A single phenylalanine is the only aromatic residue in this binding site, a mostly helical surface where leucines mingle with acidic and small polar side chains. The target is a putative anti-sigma regulatory factor, a serine/threonine protein kinase from Desulfocurvibacter africanus, and the sequence may be just one domain of it.

Target: MAERHIILSGDLTQLEKLSRFVDSFGREHDLPTPLIFELNLALDELVTNIITHGSRGGDLSWISVSLCRTEEELLAVVEDDGQAFDPCQAEAPDLLCSLEERCIGGLGIHLVRNLTDAMCYERIGDRNRITLVKKAKPSCG

Starting binder, a nanobody: DVQLVESGGGLVQPGGSLRLSCAASESTYIYGARAWYRQGPGEQRELVAVIFRLGYAEYADSVKGRFTISRDNAKNMVYLLMSNLRPEDTAVYYCNRLGGGPWGQGTQVTVSS

Co-folded model of the target and the binder:
């Protein structure tokens, strides 16, 4: 099991650092380019959401991103020290919105859920933890 | 004091093209999803297209295949290339973050023969 870890501060400039981290992980594990892009897109939106929501109240100091590759799955674990925030509860009616149905807000988290095979939230003490699971495609389609 | 400045609108014949531009003054606008909205006469503002920081884009069905959203983060700019314009595209066009925020004045697009 191969695992990589990065710590980000709670500001939006850190998204550039996150993208490089994901790209480096993808190259190290020879991940298909579409999979690397989808992972980047999902994490970019999730971490952006954490930073923008977490800055309310001023308690967000760090965000931790861990990536782990197994033969069957790619796992991403995102933790932060901000206020409790469960994006899985954002599956309310606005997650059913399309661009045809005037949907405001929530669209980014909807994208994350659609790009992953599972998305789970836990509140652990004073930390938020979100786990994303992406199944690796078979090598011969 | 406007944080967002839309430009590039105008009067155009059906089938014509226009390129809208959105300048943002605050540097943090390069992070997160950006969007174009439009508001026709007597209508509510509707989402037309969205582009995420890494380039993924989605479109309303009414403009899919005719409009292309793009962004240039180095210049903090977002664009909407509108092709094969129809009278129904007549509206004031606004840019913003996905989910909204303070609005600029918008840019008028009028499609008439």
């Amino acid at each position: 099991m191969a695992e990589r870890h990065i710590i980000l501060s709670g500001d939006l400039t850190q998204l550039e650092k996150l993208s490089r981290f994901v790209d480096s992980f993808g190259r190290e594990h020879d991940l298909p380019t579409p999979l690397i892009f989808e992972l980047n897109l999902a994490l970019d939106e999730l971490v952006t959401n954490i930073i923008t929501h977490g800055s309310r109240g001023g308690d967000l100091s760090w965000i931790s991103v861990s990536l782990c590759r197994t033969e069957e799955e790619l796992l991403a674990v995102v933790e932060d020290d901000g206020q409790a925030f469960d994006p899985c509860q954002a599956e309310a009616p606005d997650l059913l919105c399309s661009l045809e149905e005037r949907c405001i807000g929530g669209l980014g988290i909807h994208l994350v859920r659609n790009l992953t095979d599972a998305m789970c939230y836990e509140r652990i003490g004073d930390r938020n933890r979100i786990t994303l699971v992406k199944k690796a495609k078979p090598s011969c389609g | 004091d406007v944080q967002l400045v839309e430009s590039g609108g105008g009067l155009v014949q059906p089938g014509g093209s226009l390129r809208l531009s959105c300048a943002a003054s605050e540097s943090t606008y390069i992070y997160g999803a950006r969007a174009w909205y439009r508001q026709g006469p007597g209508e509510q503002r509707e989402l037309v297209a969205v582009i995420f920081r890494l380039g993924y884009a989605e479109y309303a069905d009414s403009v899919k295949g005719r409009f292309t959203i793009s962004r240039d983060n180095a210049k903090n700019m977002v664009y909407l290339l509108m092709s094969n314009l129809r009278p129904e595209d007549t509206a004031v066009y606004y840019c913003n973050r996905l989910g909204g925020g303070p609005w600029g004045q918008g840019t008028q697009v009028t499609v008439s023969s």

Numbering runs sequentially along each chain and follows no antibody scheme. Nothing here comes from a binding experiment; every structure and effect is predicted. All changes are made in the binder, each mutant building on the best design so far.

Q: Would the binder be predicted to bind better or worse after F52R and E58L, both in CDR2?

A: Worse. F52 lies against the target's L41, E45, G108 and L111, while E58 only grazes its L99. The mutant cannot be placed reliably on the target. Arginine may suit that largely greasy patch less than a ring does, but either change could be responsible, and both are dropped.

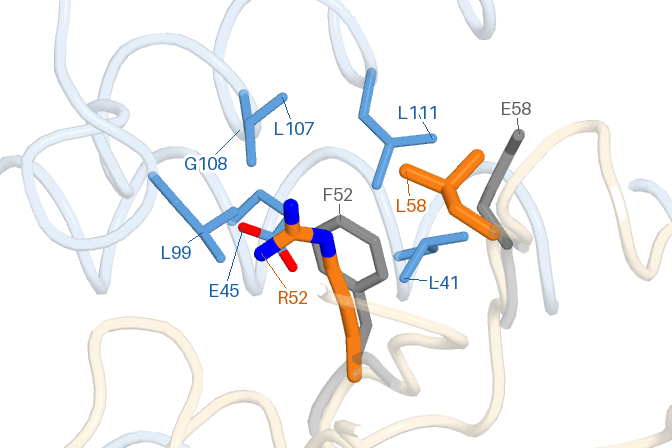
F52R and E58L near target L41, E45, L99 and L111, with old side chains gray, new ones orange and target residues blue. Here and below, any dashes link polar atoms that lie close in one sampled model; some don't hold up in repeat predictions, and the text doesn't count them.

Q: True or false: the mutant with Y31V and L54P is predicted to bind less tightly than the starting design.

A: True, far less tightly. In CDR1, Y31 covers the target's L12, T13, L15 and E16 and hydrogen-bonds to E16. In CDR2, L54 rests on the target's F37, N40 and D44. No dependable pose remains, perhaps because valine lacks the ring's reach or proline distorts the loop.

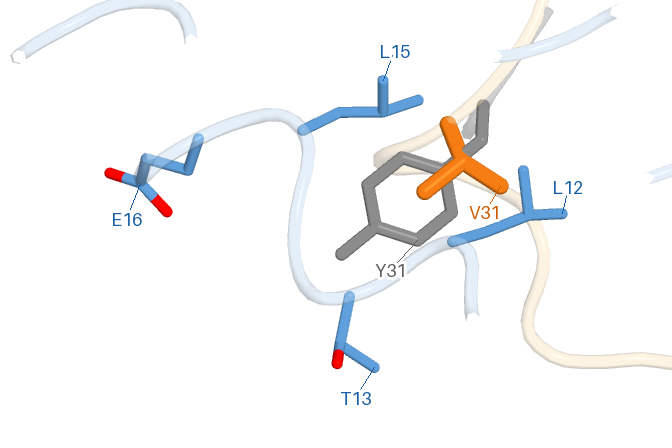
Y31V beside target L12, T13, L15 and E16.

Q: Does the G99F mutant retain less predicted affinity than the starting design?

A: Yes, much less. The CDR3 glycine only brushes the target's I104, and with phenylalanine the binding pose becomes uncertain. A bulky ring may not fit here, or may reshape the loop.

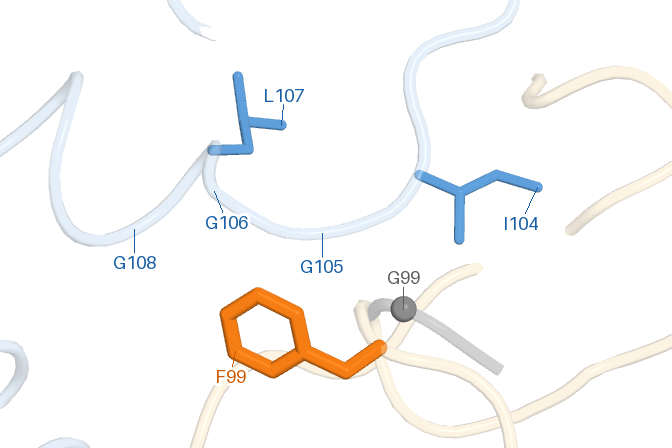
G99F, laid onto the earlier design's pose, with target I104 through G108.

Q: Would A33L and Y59Q tighten or loosen the modelled grip?

A: Loosen it greatly. A33 in CDR1 scarcely meets the target's E45, and Y59 in CDR2 scarcely meets its L99. Such faint contacts do not explain why the mutant has no convincing pose.

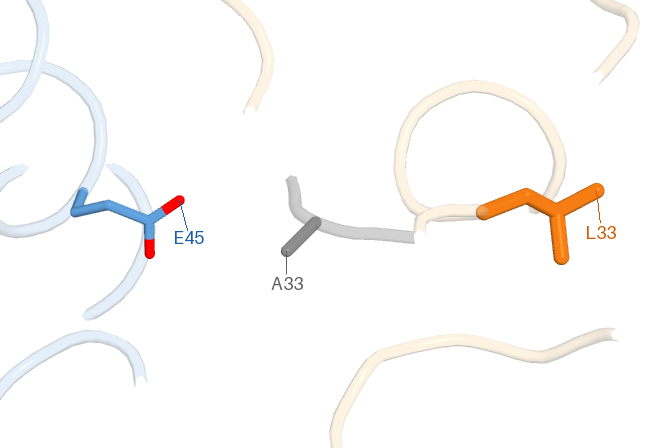
A33L, laid onto the earlier design's pose, near target E45.

Q: Is the mutant with F52Y and G99D predicted to bind more tightly than the starting design?

A: Yes, more tightly. The binder shifts, and Y52 keeps the old ring's contacts with the target's L41, E45 and L111 while leaving G108. D99 leans on the target's L107, where glycine only skimmed I104. Tyrosine plausibly suits a patch that is part oily and part charged, but the credit cannot be divided. Both changes carry forward into the new best design so far.

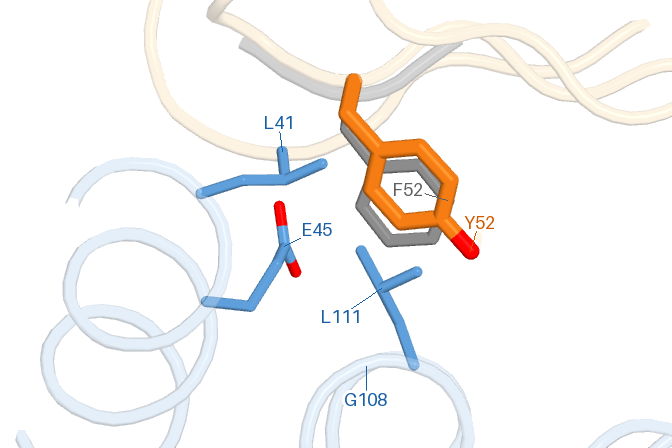
F52Y among target L41, E45, G108 and L111.

Q: Should we expect better or worse binding after Y56S and Y59L in CDR2?

A: Far worse. Y56 spans the target's L41 and L111, whereas serine reaches only L41. The pose moves, and the binder's L54 loses the target's F37. Position 59 has no lasting contact before or after, so the missing ring at 56 is the likelier cause.

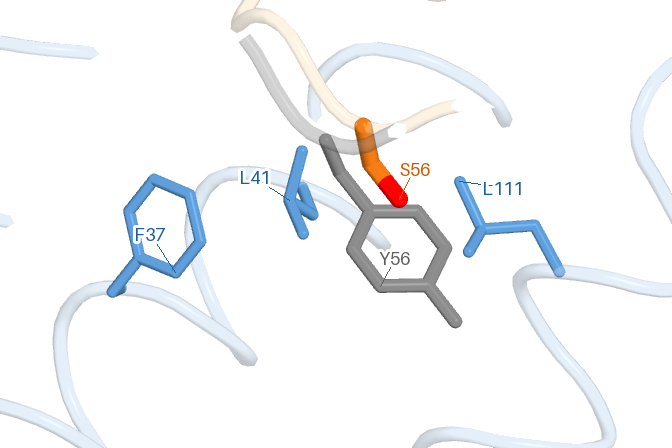
Y56S with target F37, L41 and L111.

Q: True or false: the mutant with Y31D and E58W is predicted to bind less tightly than the best design so far.

A: True, by a wide margin, and no reliable pose emerges. Aspartate removes the ring covering the target's L12, T13 and L15 and may put a negative charge beside its E16. E58 has no stable contact to lose, though a large tryptophan could bring trouble of its own.

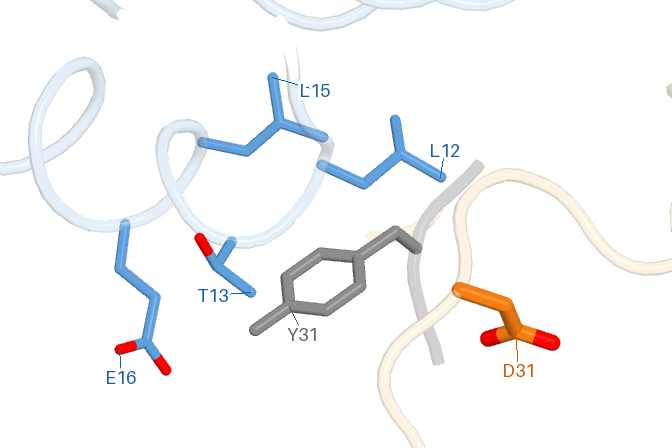
Y31D next to target L12, T13, L15 and E16.

Q: Does the mutant with R53G and E58F retain less predicted affinity than the best design so far?

A: Yes, far less. R53 in CDR2 forms a salt bridge with the target's D44, hydrogen-bonds to S19 and the backbone of L15, and lies against L15 and D44. Glycine can supply none of these side-chain interactions, and the pose becomes doubtful. That loss probably matters more than replacing E58, which has no consistent partner.

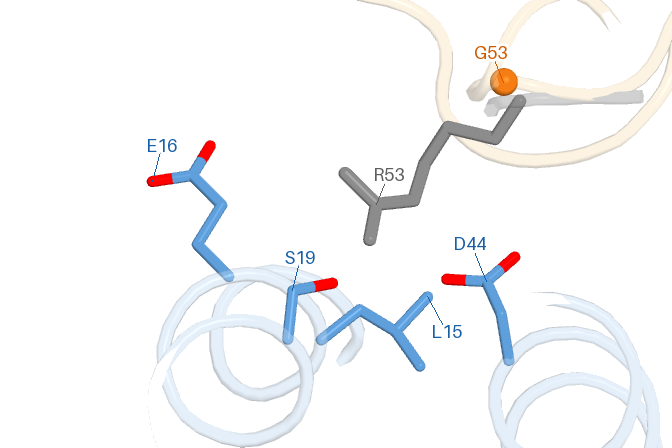
R53G, laid onto the earlier design's pose, with target L15, E16, S19 and D44.

Q: Would Y31K and G32H in CDR1 be expected to tighten or loosen the grip?

A: Loosen it sharply. Lysine could in principle pair with the target's E16, but it lacks the flat face that Y31 presents to L12, T13 and L15. G32 only just reaches the target's T48. With no trustworthy pose for the mutant, histidine's own effect cannot be read.

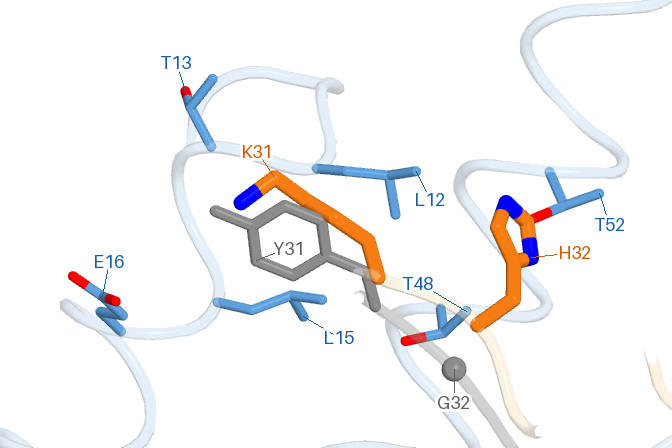
Y31K and G32H near target L12, T13, L15, E16, T48 and T52.

Q: Is the mutant with L54G and L98M predicted to bind more tightly than the best design so far?

A: No, much less tightly. L54 nestles among the target's F37, N40, L41 and D44, while L98 in CDR3 only skims its L107 and G108. The mutant finds no clear pose, most plausibly because glycine empties the space that L54 fills.

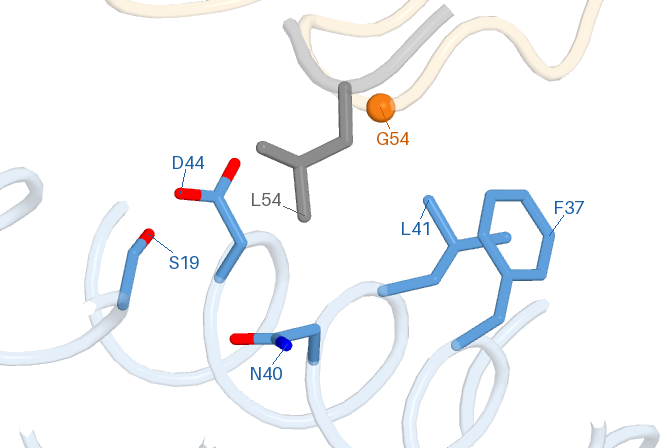
L54G among target S19, F37, N40, L41 and D44.

Q: Would predicted binding be better or worse after G32I and R53F?

A: Much worse. Phenylalanine cannot reproduce arginine's salt bridge to the target's D44 or its hydrogen bonds to S19 and L15. Isoleucine adds branched bulk where glycine lightly meets the target's T48. The mutant cannot be placed with confidence, and the lost polar network is the natural suspect.

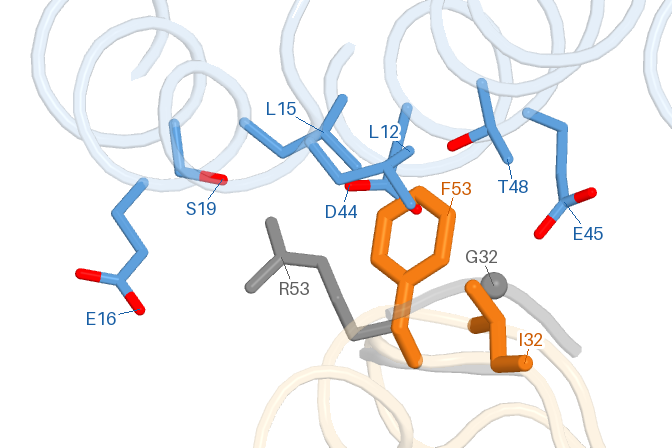
R53F and G32I, laid onto the earlier design's pose, with target L15, S19, D44 and T48.

Q: True or false: the G32L mutant is predicted to bind less tightly than the best design so far.

A: False; it is predicted to bind more tightly. Leucine trades glycine's faint touch on the target's T48 for packing against its L12. The binder shifts and Y31 loses its hydrogen bond to the target's E16, so the added hydrophobic contact seems to outweigh that bond. G32L is kept, and this becomes the best design so far.

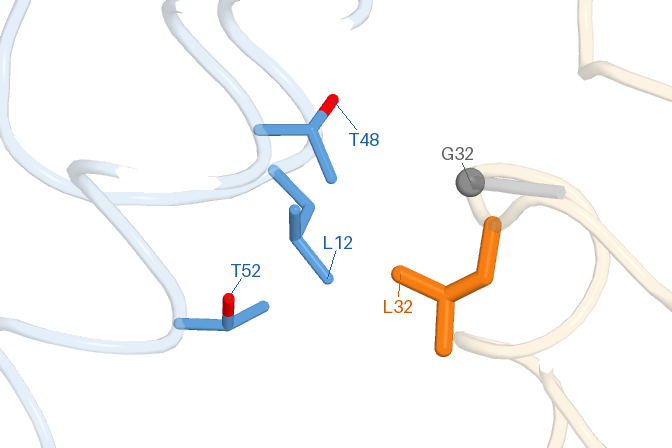
G32L with target L12, T48 and T52.

Q: Does the mutant with Y52R and L54F retain less predicted affinity than the best design so far?

A: Yes, a great deal less. In a shifted pose, R52 still meets the target's L41 and L111 and forms a salt bridge with E45. F54 keeps leucine's partners and adds the target's S19, and the binder's Y31 regains its bond to E16. These contacts do not explain the loss, and they warn that a richer interface need not be a better one.

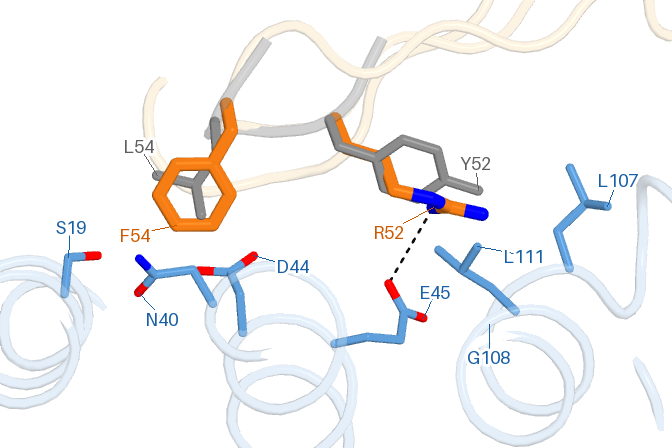
L54F and Y52R near target S19, N40, D44, E45 and L111.

Q: Would Y31N and R53V tighten or loosen the modelled grip?

A: Loosen it severely, leaving no credible pose. Asparagine offers little to replace the ring on the target's L12, T13 and L15, and valine has neither the length nor the charge to engage its S19 and D44. Either loss might be enough.

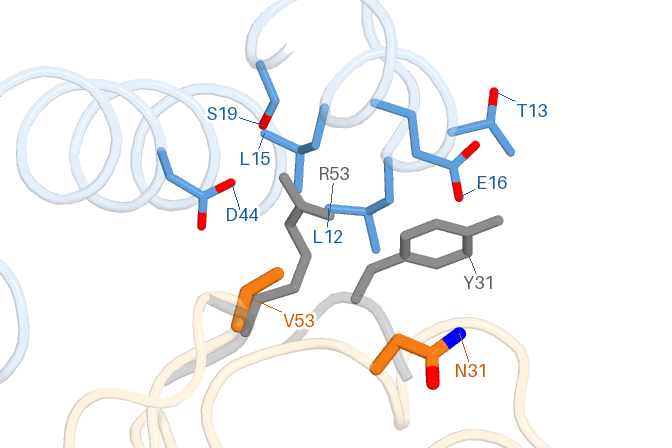
R53V and Y31N, laid onto the earlier design's pose, with target L12, T13, L15, S19 and D44.

Q: Is the mutant with Y52K and L54I predicted to bind more tightly than the best design so far?

A: No, less tightly. K52 keeps the target's L41 and makes a salt bridge with E45 but loses L111. I54 holds the target's F37, N40 and L41 but lets go of D44. As the binder moves, its L47 and E58 reach the target's I104, and its V50 reaches L107. These gains apparently fail to offset the thinner packing at 52 and 54.

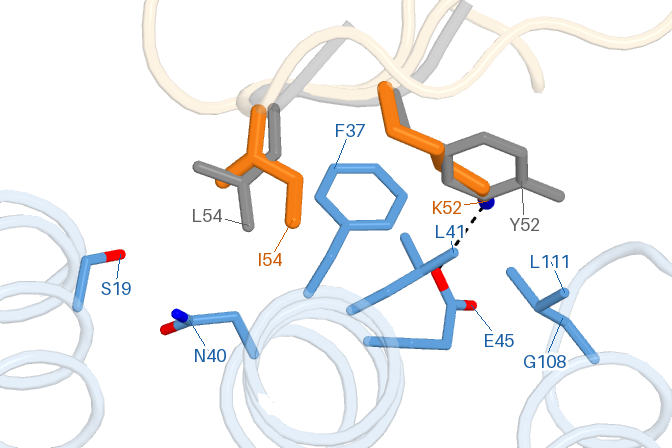
L54I and Y52K with target F37, N40, L41, E45 and L111.

Q: Should we expect better or worse binding after Y52N and Y56I?

A: Far worse. Both tyrosines press on the target's L41 and L111, with Y52 also meeting E45 and Y56 meeting F37. The smaller replacements probably leave this hydrophobic patch poorly covered, and the pose can no longer be pinned down.

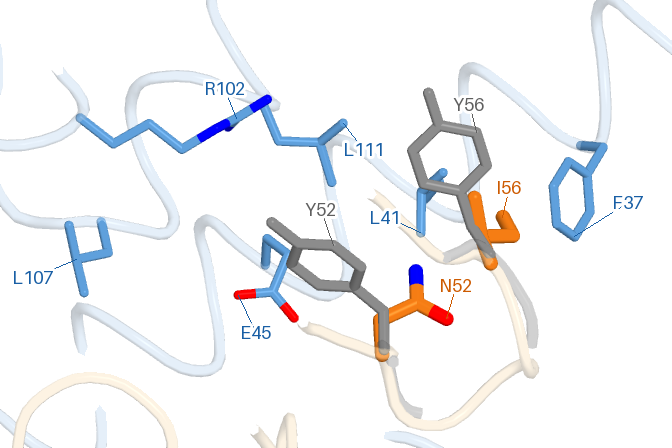
Y52N and Y56I, laid onto the earlier design's pose, with target F37, L41, E45 and L111.

Q: True or false: the mutant with L32H and L98G is predicted to bind less tightly than the best design so far.

A: False; the prediction is tighter binding. Histidine leaves the target's L12 for T48 and T52, polar neighbours that may suit it. Where L98 lay against the target's L107, G98 makes a backbone-to-backbone hydrogen bond with it, perhaps because glycine allows a closer approach. The pose shifts, the binder's V50 gains contact with L107, and R53 gives up its bond to the backbone of the target's L15. Neither change can claim the gain alone, and both are kept.

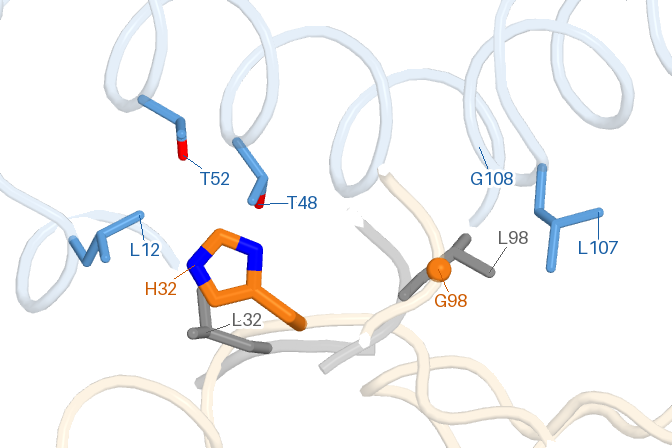
L32H and L98G with target L12, T48, T52, L107 and G108.

That mutant is the best design overall. It differs from the start by G32H, F52Y, L98G and G99D, has a confidently modelled interface, and is predicted to bind far better.

Final design: DVQLVESGGGLVQPGGSLRLSCAASESTYIYHARAWYRQGPGEQRELVAVIYRLGYAEYADSVKGRFTISRDNAKNMVYLLMSNLRPEDTAVYYCNRGDGGPWGQGTQVTVSS

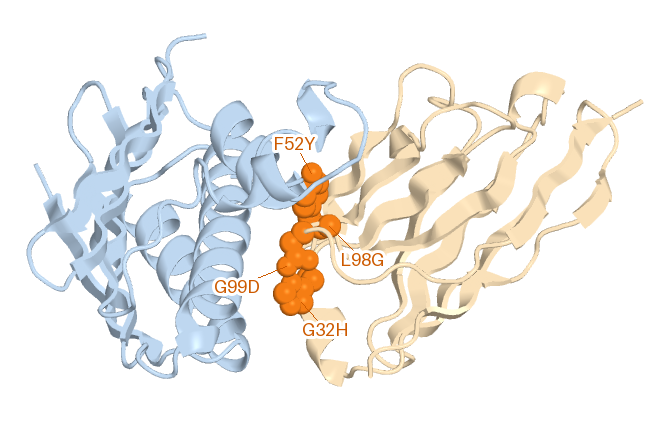
The whole final complex, with the target pale blue, the binder pale orange and the side chains that differ from the start as orange spheres.

Q: What does this target want from a binder?

A: The predictions favor an interface centred on CDR2. Tyrosines at 52 and 56 together cover the target's F37, L41, E45 and L111, and leucine at 54 fits against its N40, L41 and D44. Arginine at 53 ends up forming salt bridges with the target's E16 and D44 and a hydrogen bond with S19.

In CDR1, they favor tyrosine at 31 over the target's L12, T13 and L15, though its hydrogen bond to E16 appears dispensable. Position 32 has room for a side chain. Leucine helps on its own, and histidine features in the best design, so the earlier loss with Y31K and G32H probably owes more to the missing tyrosine. The target's L107 is met by the binder's L47 and V50 and by the backbone of G98. D99 is carried along, but has no clear final contact.

The predictions argue against phenylalanine at 99, and against trading the ring at 52 for a positive charge, even when a salt bridge to the target's E45 forms. Every mutant that replaces Y31, R53, L54 or Y56 also fares worse, although each carries a second change, so no one position's importance is proven.